The target is subunit IIA of a PTS lactose/cellobiose transporter from Erysipelotrichaceae: MDNEENENIPFQIILHAGESKADSFLAMQSARKGNFEEADKYMKTAIDELQQAHQIQTNMMVKEANGEKIGFSVMFVHAQDHLSMAIFAKDIAKEYIEGFKLFYERGLLK

The starting binder is an 88-residue minibinder: SEFLRDVKEEAKKLKSLKEIRVALVQALDNGDPEDTRILSKITLKVLKKYKKAREESGGDDDDEEKRVRLFKELIVEQIEEALEEENQ

The site lies on target helices. It includes a nonpolar patch (F11, I14, L15, M75), acidic residues (E4, E7, E19, D23, E49) and histidines (H16, H78, H82), and the binder faces it mainly with helices 2 and 3. All structures and outcomes here are computed, and none has been tested experimentally.

## Variant 1

What happens to the starting binder with K18N+D29K+L47H?

Prediction: The effect is strongly negative. Originally, binder K18 forms a salt bridge with target E7, D29 hydrogen-bonds to target H78 and H82, and L47 packs against target F11. The variant has no reliable placement on the target, so its contacts cannot be read and no single change can be blamed.

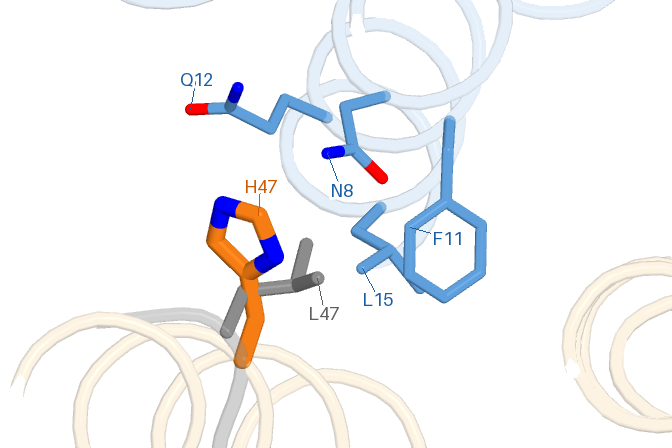
L47H beside target N8, F11, Q12 and L15, with the old side chain gray, the new one orange and target residues blue. Dashes in these pictures mark polar contacts in a single prediction; only those that persist from model to model count as bonds in the text.

## Variant 2

How does the starting binder fare with R21W+R54H?

Prediction: The modelled interface deteriorates sharply. On helix 2, tryptophan still packs against target F11 but loses R21's salt bridge to E7 and hydrogen bond to N8. On helix 3, histidine gives up R54's salt bridges to target D2 and E4. Removing two positive charges from this acidic region probably explains the loss.

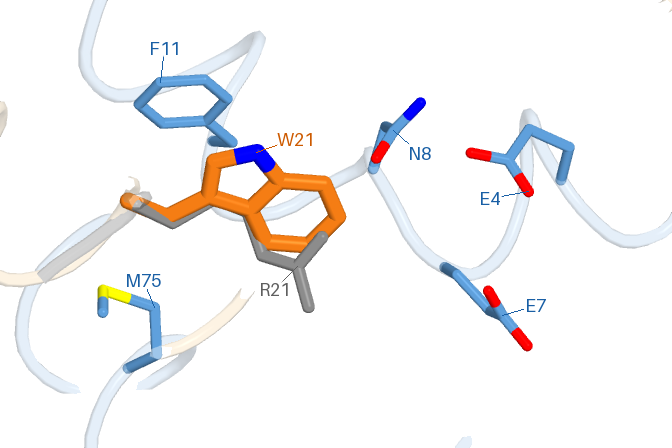
R21W with target E4, E7, N8, F11 and M75.

## Variant 3

What about D29L+R67Y?

Prediction: The predicted effect is negative. Leucine rests against target H82 but cannot make aspartate's hydrogen bonds to the histidines. On helix 4, tyrosine loses R67's salt bridge to target E4. Binder R21 picks up E4, while Y50 loses its hydrogen bond there. Either change could be responsible.

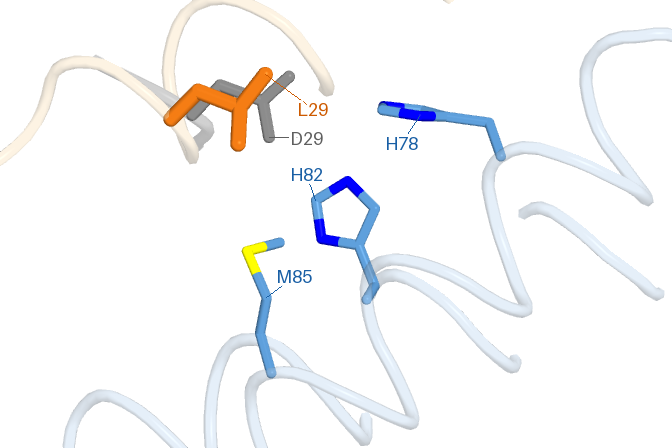
D29L near target H78, H82 and M85.

## Variant 4

Where does L28M+E34A+L47Y lead?

Prediction: The modelled interface deteriorates greatly. Binder M28 packs against target L15, which leucine only grazed, and position 34 stays marginal. Y47 keeps the contact with target F11 and adds a hydrogen bond to N8. These apparent gains do not explain the result, and the starting binder remains the best design so far.

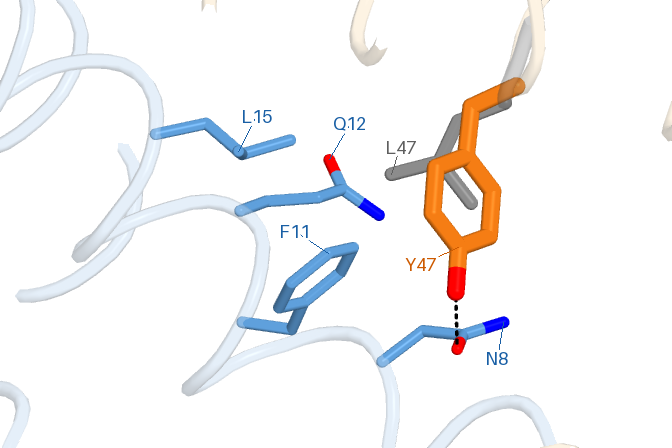
L47Y among target N8, F11, Q12 and L15.

## Variant 5

What follows from K41R+L44K+Q78E?

Prediction: The modelled interface improves. On helix 3, K44 keeps leucine's packing against target L15 and H16 and adds salt bridges to E19 and E49. Lysine suits such a boundary, with a nonpolar stem for packing and a charged tip for the acids. Binder R41 preserves the salt bridge to target E19, and binder position 78 makes no lasting contact with either side chain.

K44 is the likeliest contributor, though it is not tested alone. All three changes carry forward into the new best design so far.

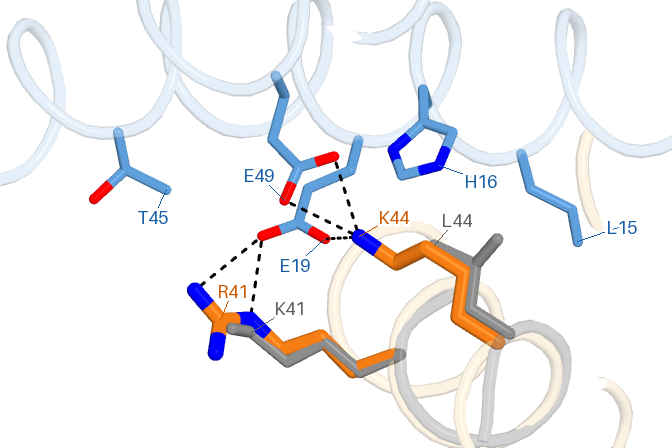
L44K+K41R with target L15, H16, E19, T45 and E49.

## Variant 6

What does L24V+L28I do to this design?

Prediction: The predicted effect is positive. On helix 2, the smaller V24 packs against target F11 as leucine did. Position 28 trades light contact with target I14 and L15 for light contact with L15 and H82. The branched side chains may fit better, but the contacts show no clear cause. Both changes join the best design so far, the basis for what follows.

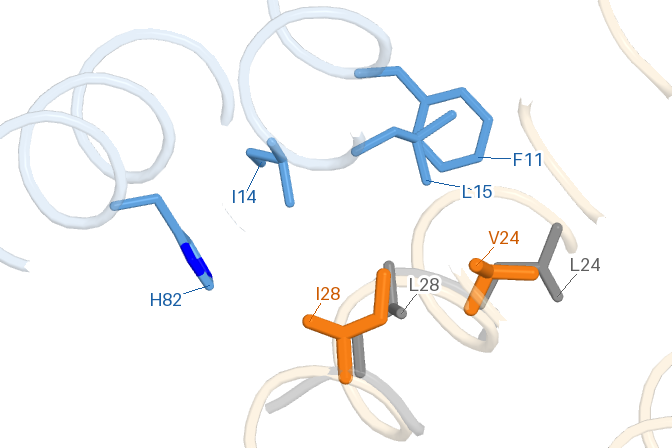
L24V+L28I facing target F11, I14, L15 and H82.

## Variant 7

Does S40A+K51L+D62N make a difference?

Prediction: The effect is about neutral. Binder A40 packs against target E19 as serine did, suggesting that the hydroxyl is dispensable. L51 newly brushes target N8 and Q12, and loop position 62 remains out of steady contact. The changes are not kept.

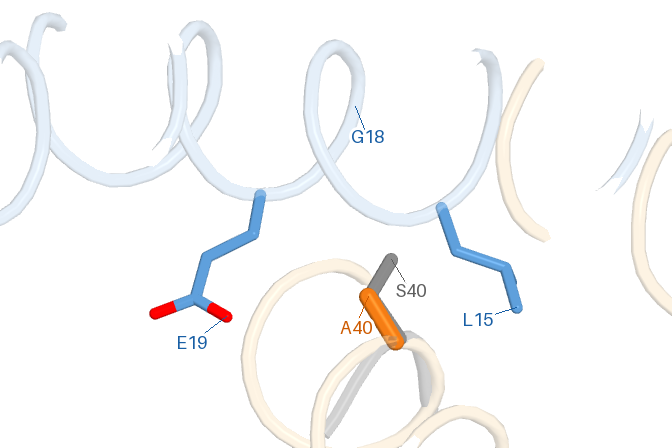
S40A next to target L15, G18 and E19.

## Variant 8

What is the result of Y50F+R54H+R67E?

Prediction: The modelled interface deteriorates. All three original side chains hold target E4, Y50 by a hydrogen bond and the arginines by salt bridges. F50 and E67 lose steady contact, and H54 packs against target M1 instead. Binder R21 gains a bridge to E4, apparently too little to compensate.

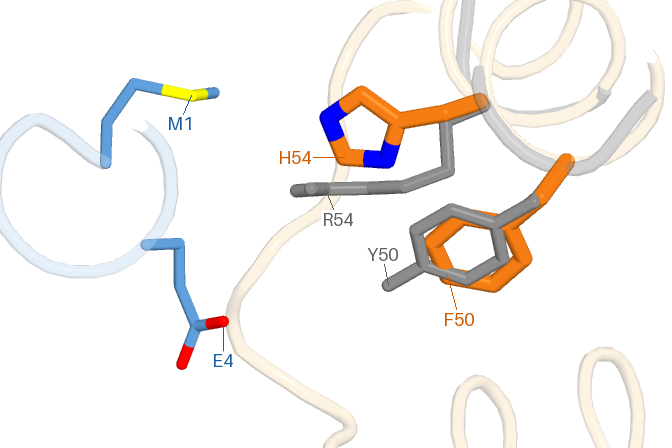
R54H+Y50F near target M1 and E4.

## Variant 9

How about A11V+K18S?

Prediction: The modelled interface is essentially unchanged. Position 11, on helix 1, has no steady target contact before or after. Serine gives up K18's salt bridge to target E7, which appears expendable, perhaps because binder R21 still pairs with that glutamate. Neither change is retained.

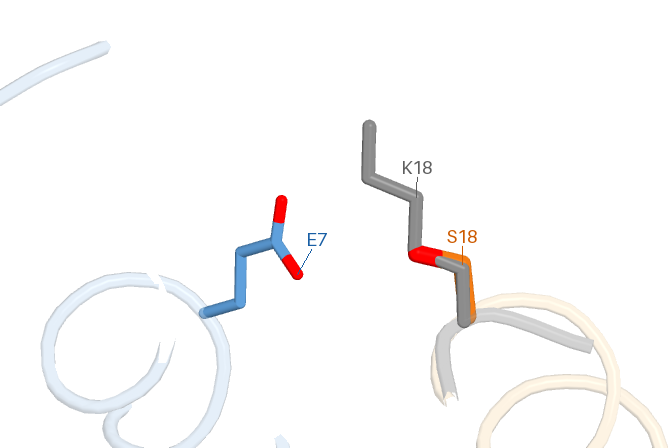
K18S opposite target E7.

## Variant 10

What comes of R21H+L47Y?

Prediction: The predicted effect is strongly negative. Binder H21 keeps the packing against target F11 but loses arginine's bonds to E7 and N8, plausibly because it is shorter and mostly uncharged. Y47 again hydrogen-bonds to target N8. It also appears in variant 4, so it may share the blame.

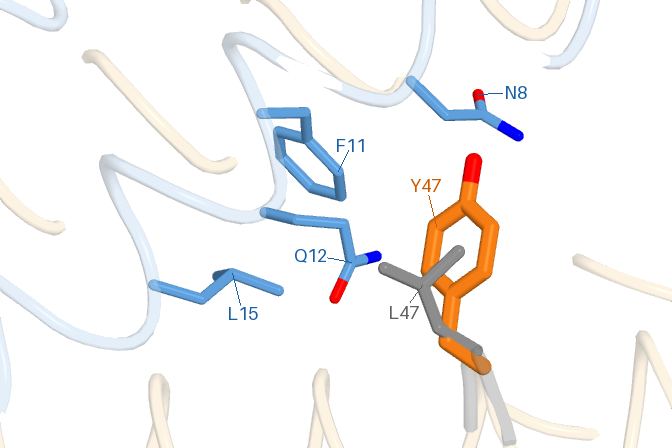
L47Y alongside target N8, F11, Q12 and L15.

## Variant 11

How does the design respond to K18A+K44L+R67K?

Prediction: The modelled interface deteriorates. Back at binder position 44, leucine packs against target L15 and H16 but cannot bridge to E19 and E49. A18 loses target E7, while K67 keeps the bridge to E4. Since variant 9 tolerates losing K18, the missing charge at 44 is the leading suspect.

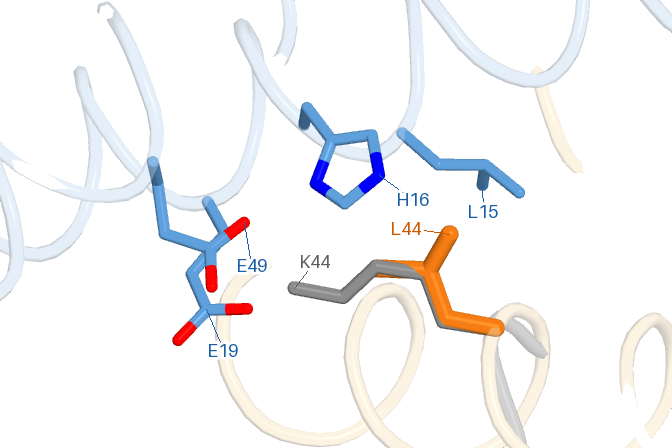
K44L with target L15, H16, E19 and E49.

## Variant 12

What does K18Q+V22Q bring?

Prediction: The effect is roughly neutral. Binder Q18 only skims target E7, again suggesting that this salt bridge can be spared. Position 22 sits at the edge of target M75 with either side chain. The best design so far stands.

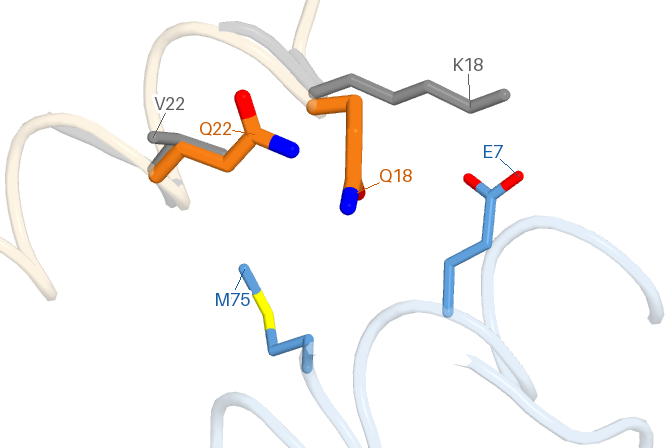
K18Q+V22Q near target E7 and M75.

## Variant 13

What happens with T36L+L47P?

Prediction: The effect is severely negative. Beforehand, binder T36 lightly touches target A22 and L47 packs against F11. Afterwards, no dependable bound arrangement emerges. Proline lacks the backbone NH that a helix needs and may disrupt helix 3, although the bulkier L36 could also interfere.

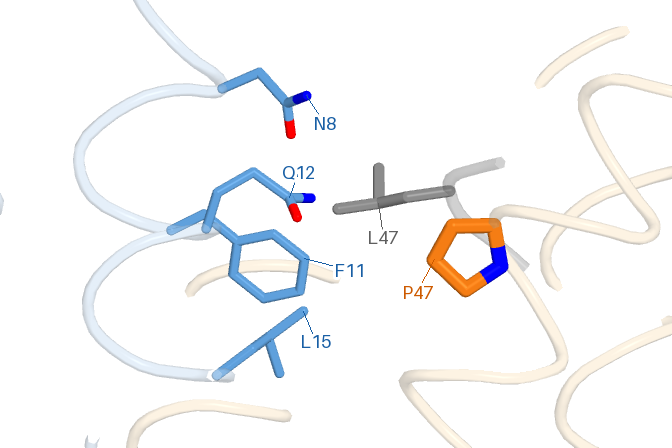
L47P with target N8, F11, Q12 and L15.

## Variant 14

And L17V+K18L?

Prediction: The predicted effect is negative. The shorter V17 scarcely reaches target E4, where leucine packed, and L18 loses target E7. Binder R21 also loses its bridge to E7. Unlike in variants 9 and 12, both bridges to this glutamate disappear, which may account for the difference.

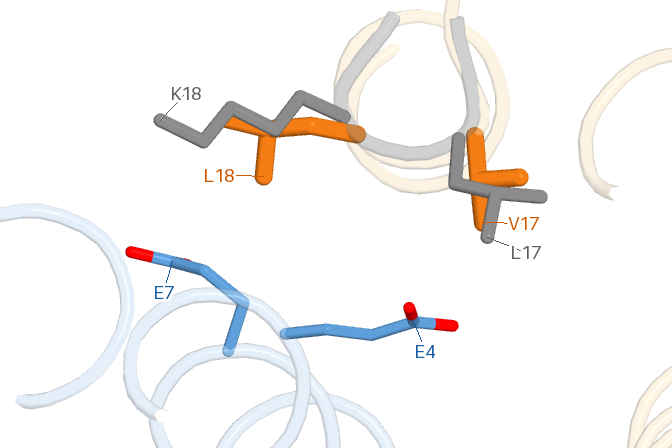
K18L+L17V beside target E4 and E7.

## Variant 15

How does R21M+E34R+L47Y turn out?

Prediction: The modelled interface deteriorates. Methionine mimics R21's stem against target F11 but loses its bonds to E7 and N8. Binder R34 only grazes target L26 and Y42. Y47 hydrogen-bonds to target N8 and packs against Q12, leaving F11. The losses at 21 and 47 are both plausible causes.

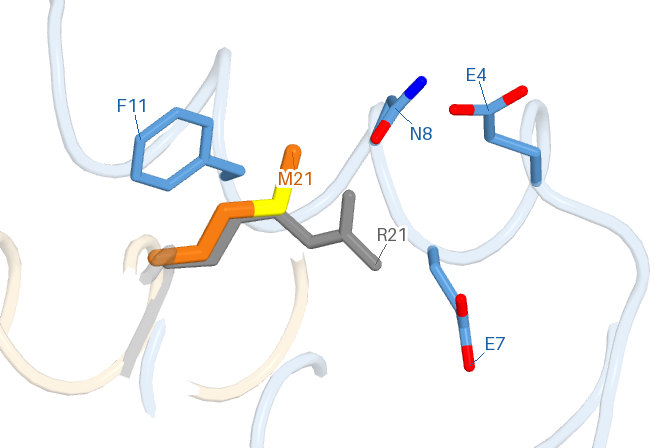
R21M with target E4, E7, N8 and F11.

## Variant 16

What is the effect of R21K+L47F+Y50T?

Prediction: It is negative. Binder K21 retains the contacts with target N8 and F11, yet misses the E7 salt bridge despite its charge. F47 shifts from target F11 to N8 and Q12, and T50 loses tyrosine's hold on E4. Each change sacrifices a contact, so their shares are uncertain.

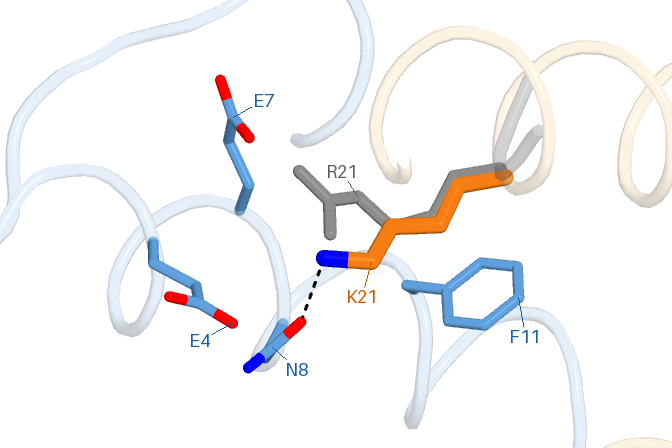
R21K among target E4, E7, N8 and F11.

## The overall best design

Variant 6 is the best, carrying L24V+L28I+K41R+L44K+Q78E. Its modelled interface is greatly improved over the start and is predicted with confidence.

Its sequence is: SEFLRDVKEEAKKLKSLKEIRVAVVQAIDNGDPEDTRILSRITKKVLKKYKKAREESGGDDDDEEKRVRLFKELIVEEIEEALEEENQ

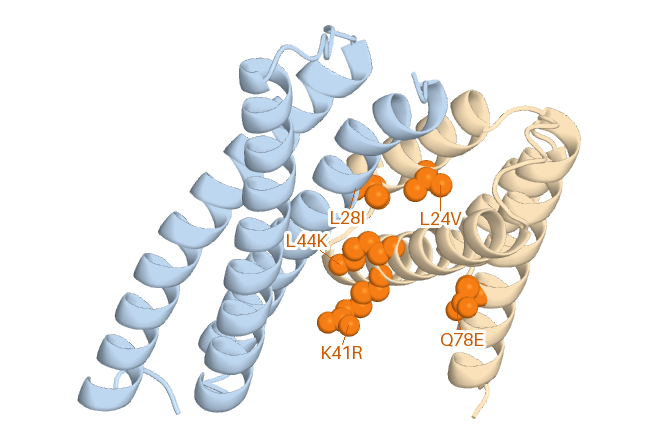
The final complex, with the target pale blue, the binder pale orange and side chains that differ from the start as orange spheres.

## What this target wants

The predictions favor a nonpolar center bordered by positive charges, though every variant combines changes, so preferences at single positions are inferences.

At the center, they favor modest side chains such as binder V24, V25, T43 and L47 around target F11, with I28 nearby. Around the acids, they favor binder K44 reaching target E19 and E49, R41 pairing with E19, and R21 engaging E7, N8 and F11 at once. Binder Y50, R54 and R67 hold target E4, while D29 hydrogen-bonds to target H78 and H82. Binder P33 against target A22, F25 and L26, and R37 against D23 and Y42, complete the interface but are never varied.

Binder position 18 tolerates serine or glutamine, and position 40 tolerates alanine. The predictions argue against replacing R21 or D29, removing the charge at 44, stripping away the partners of target E4, or putting an aromatic residue or proline at 47.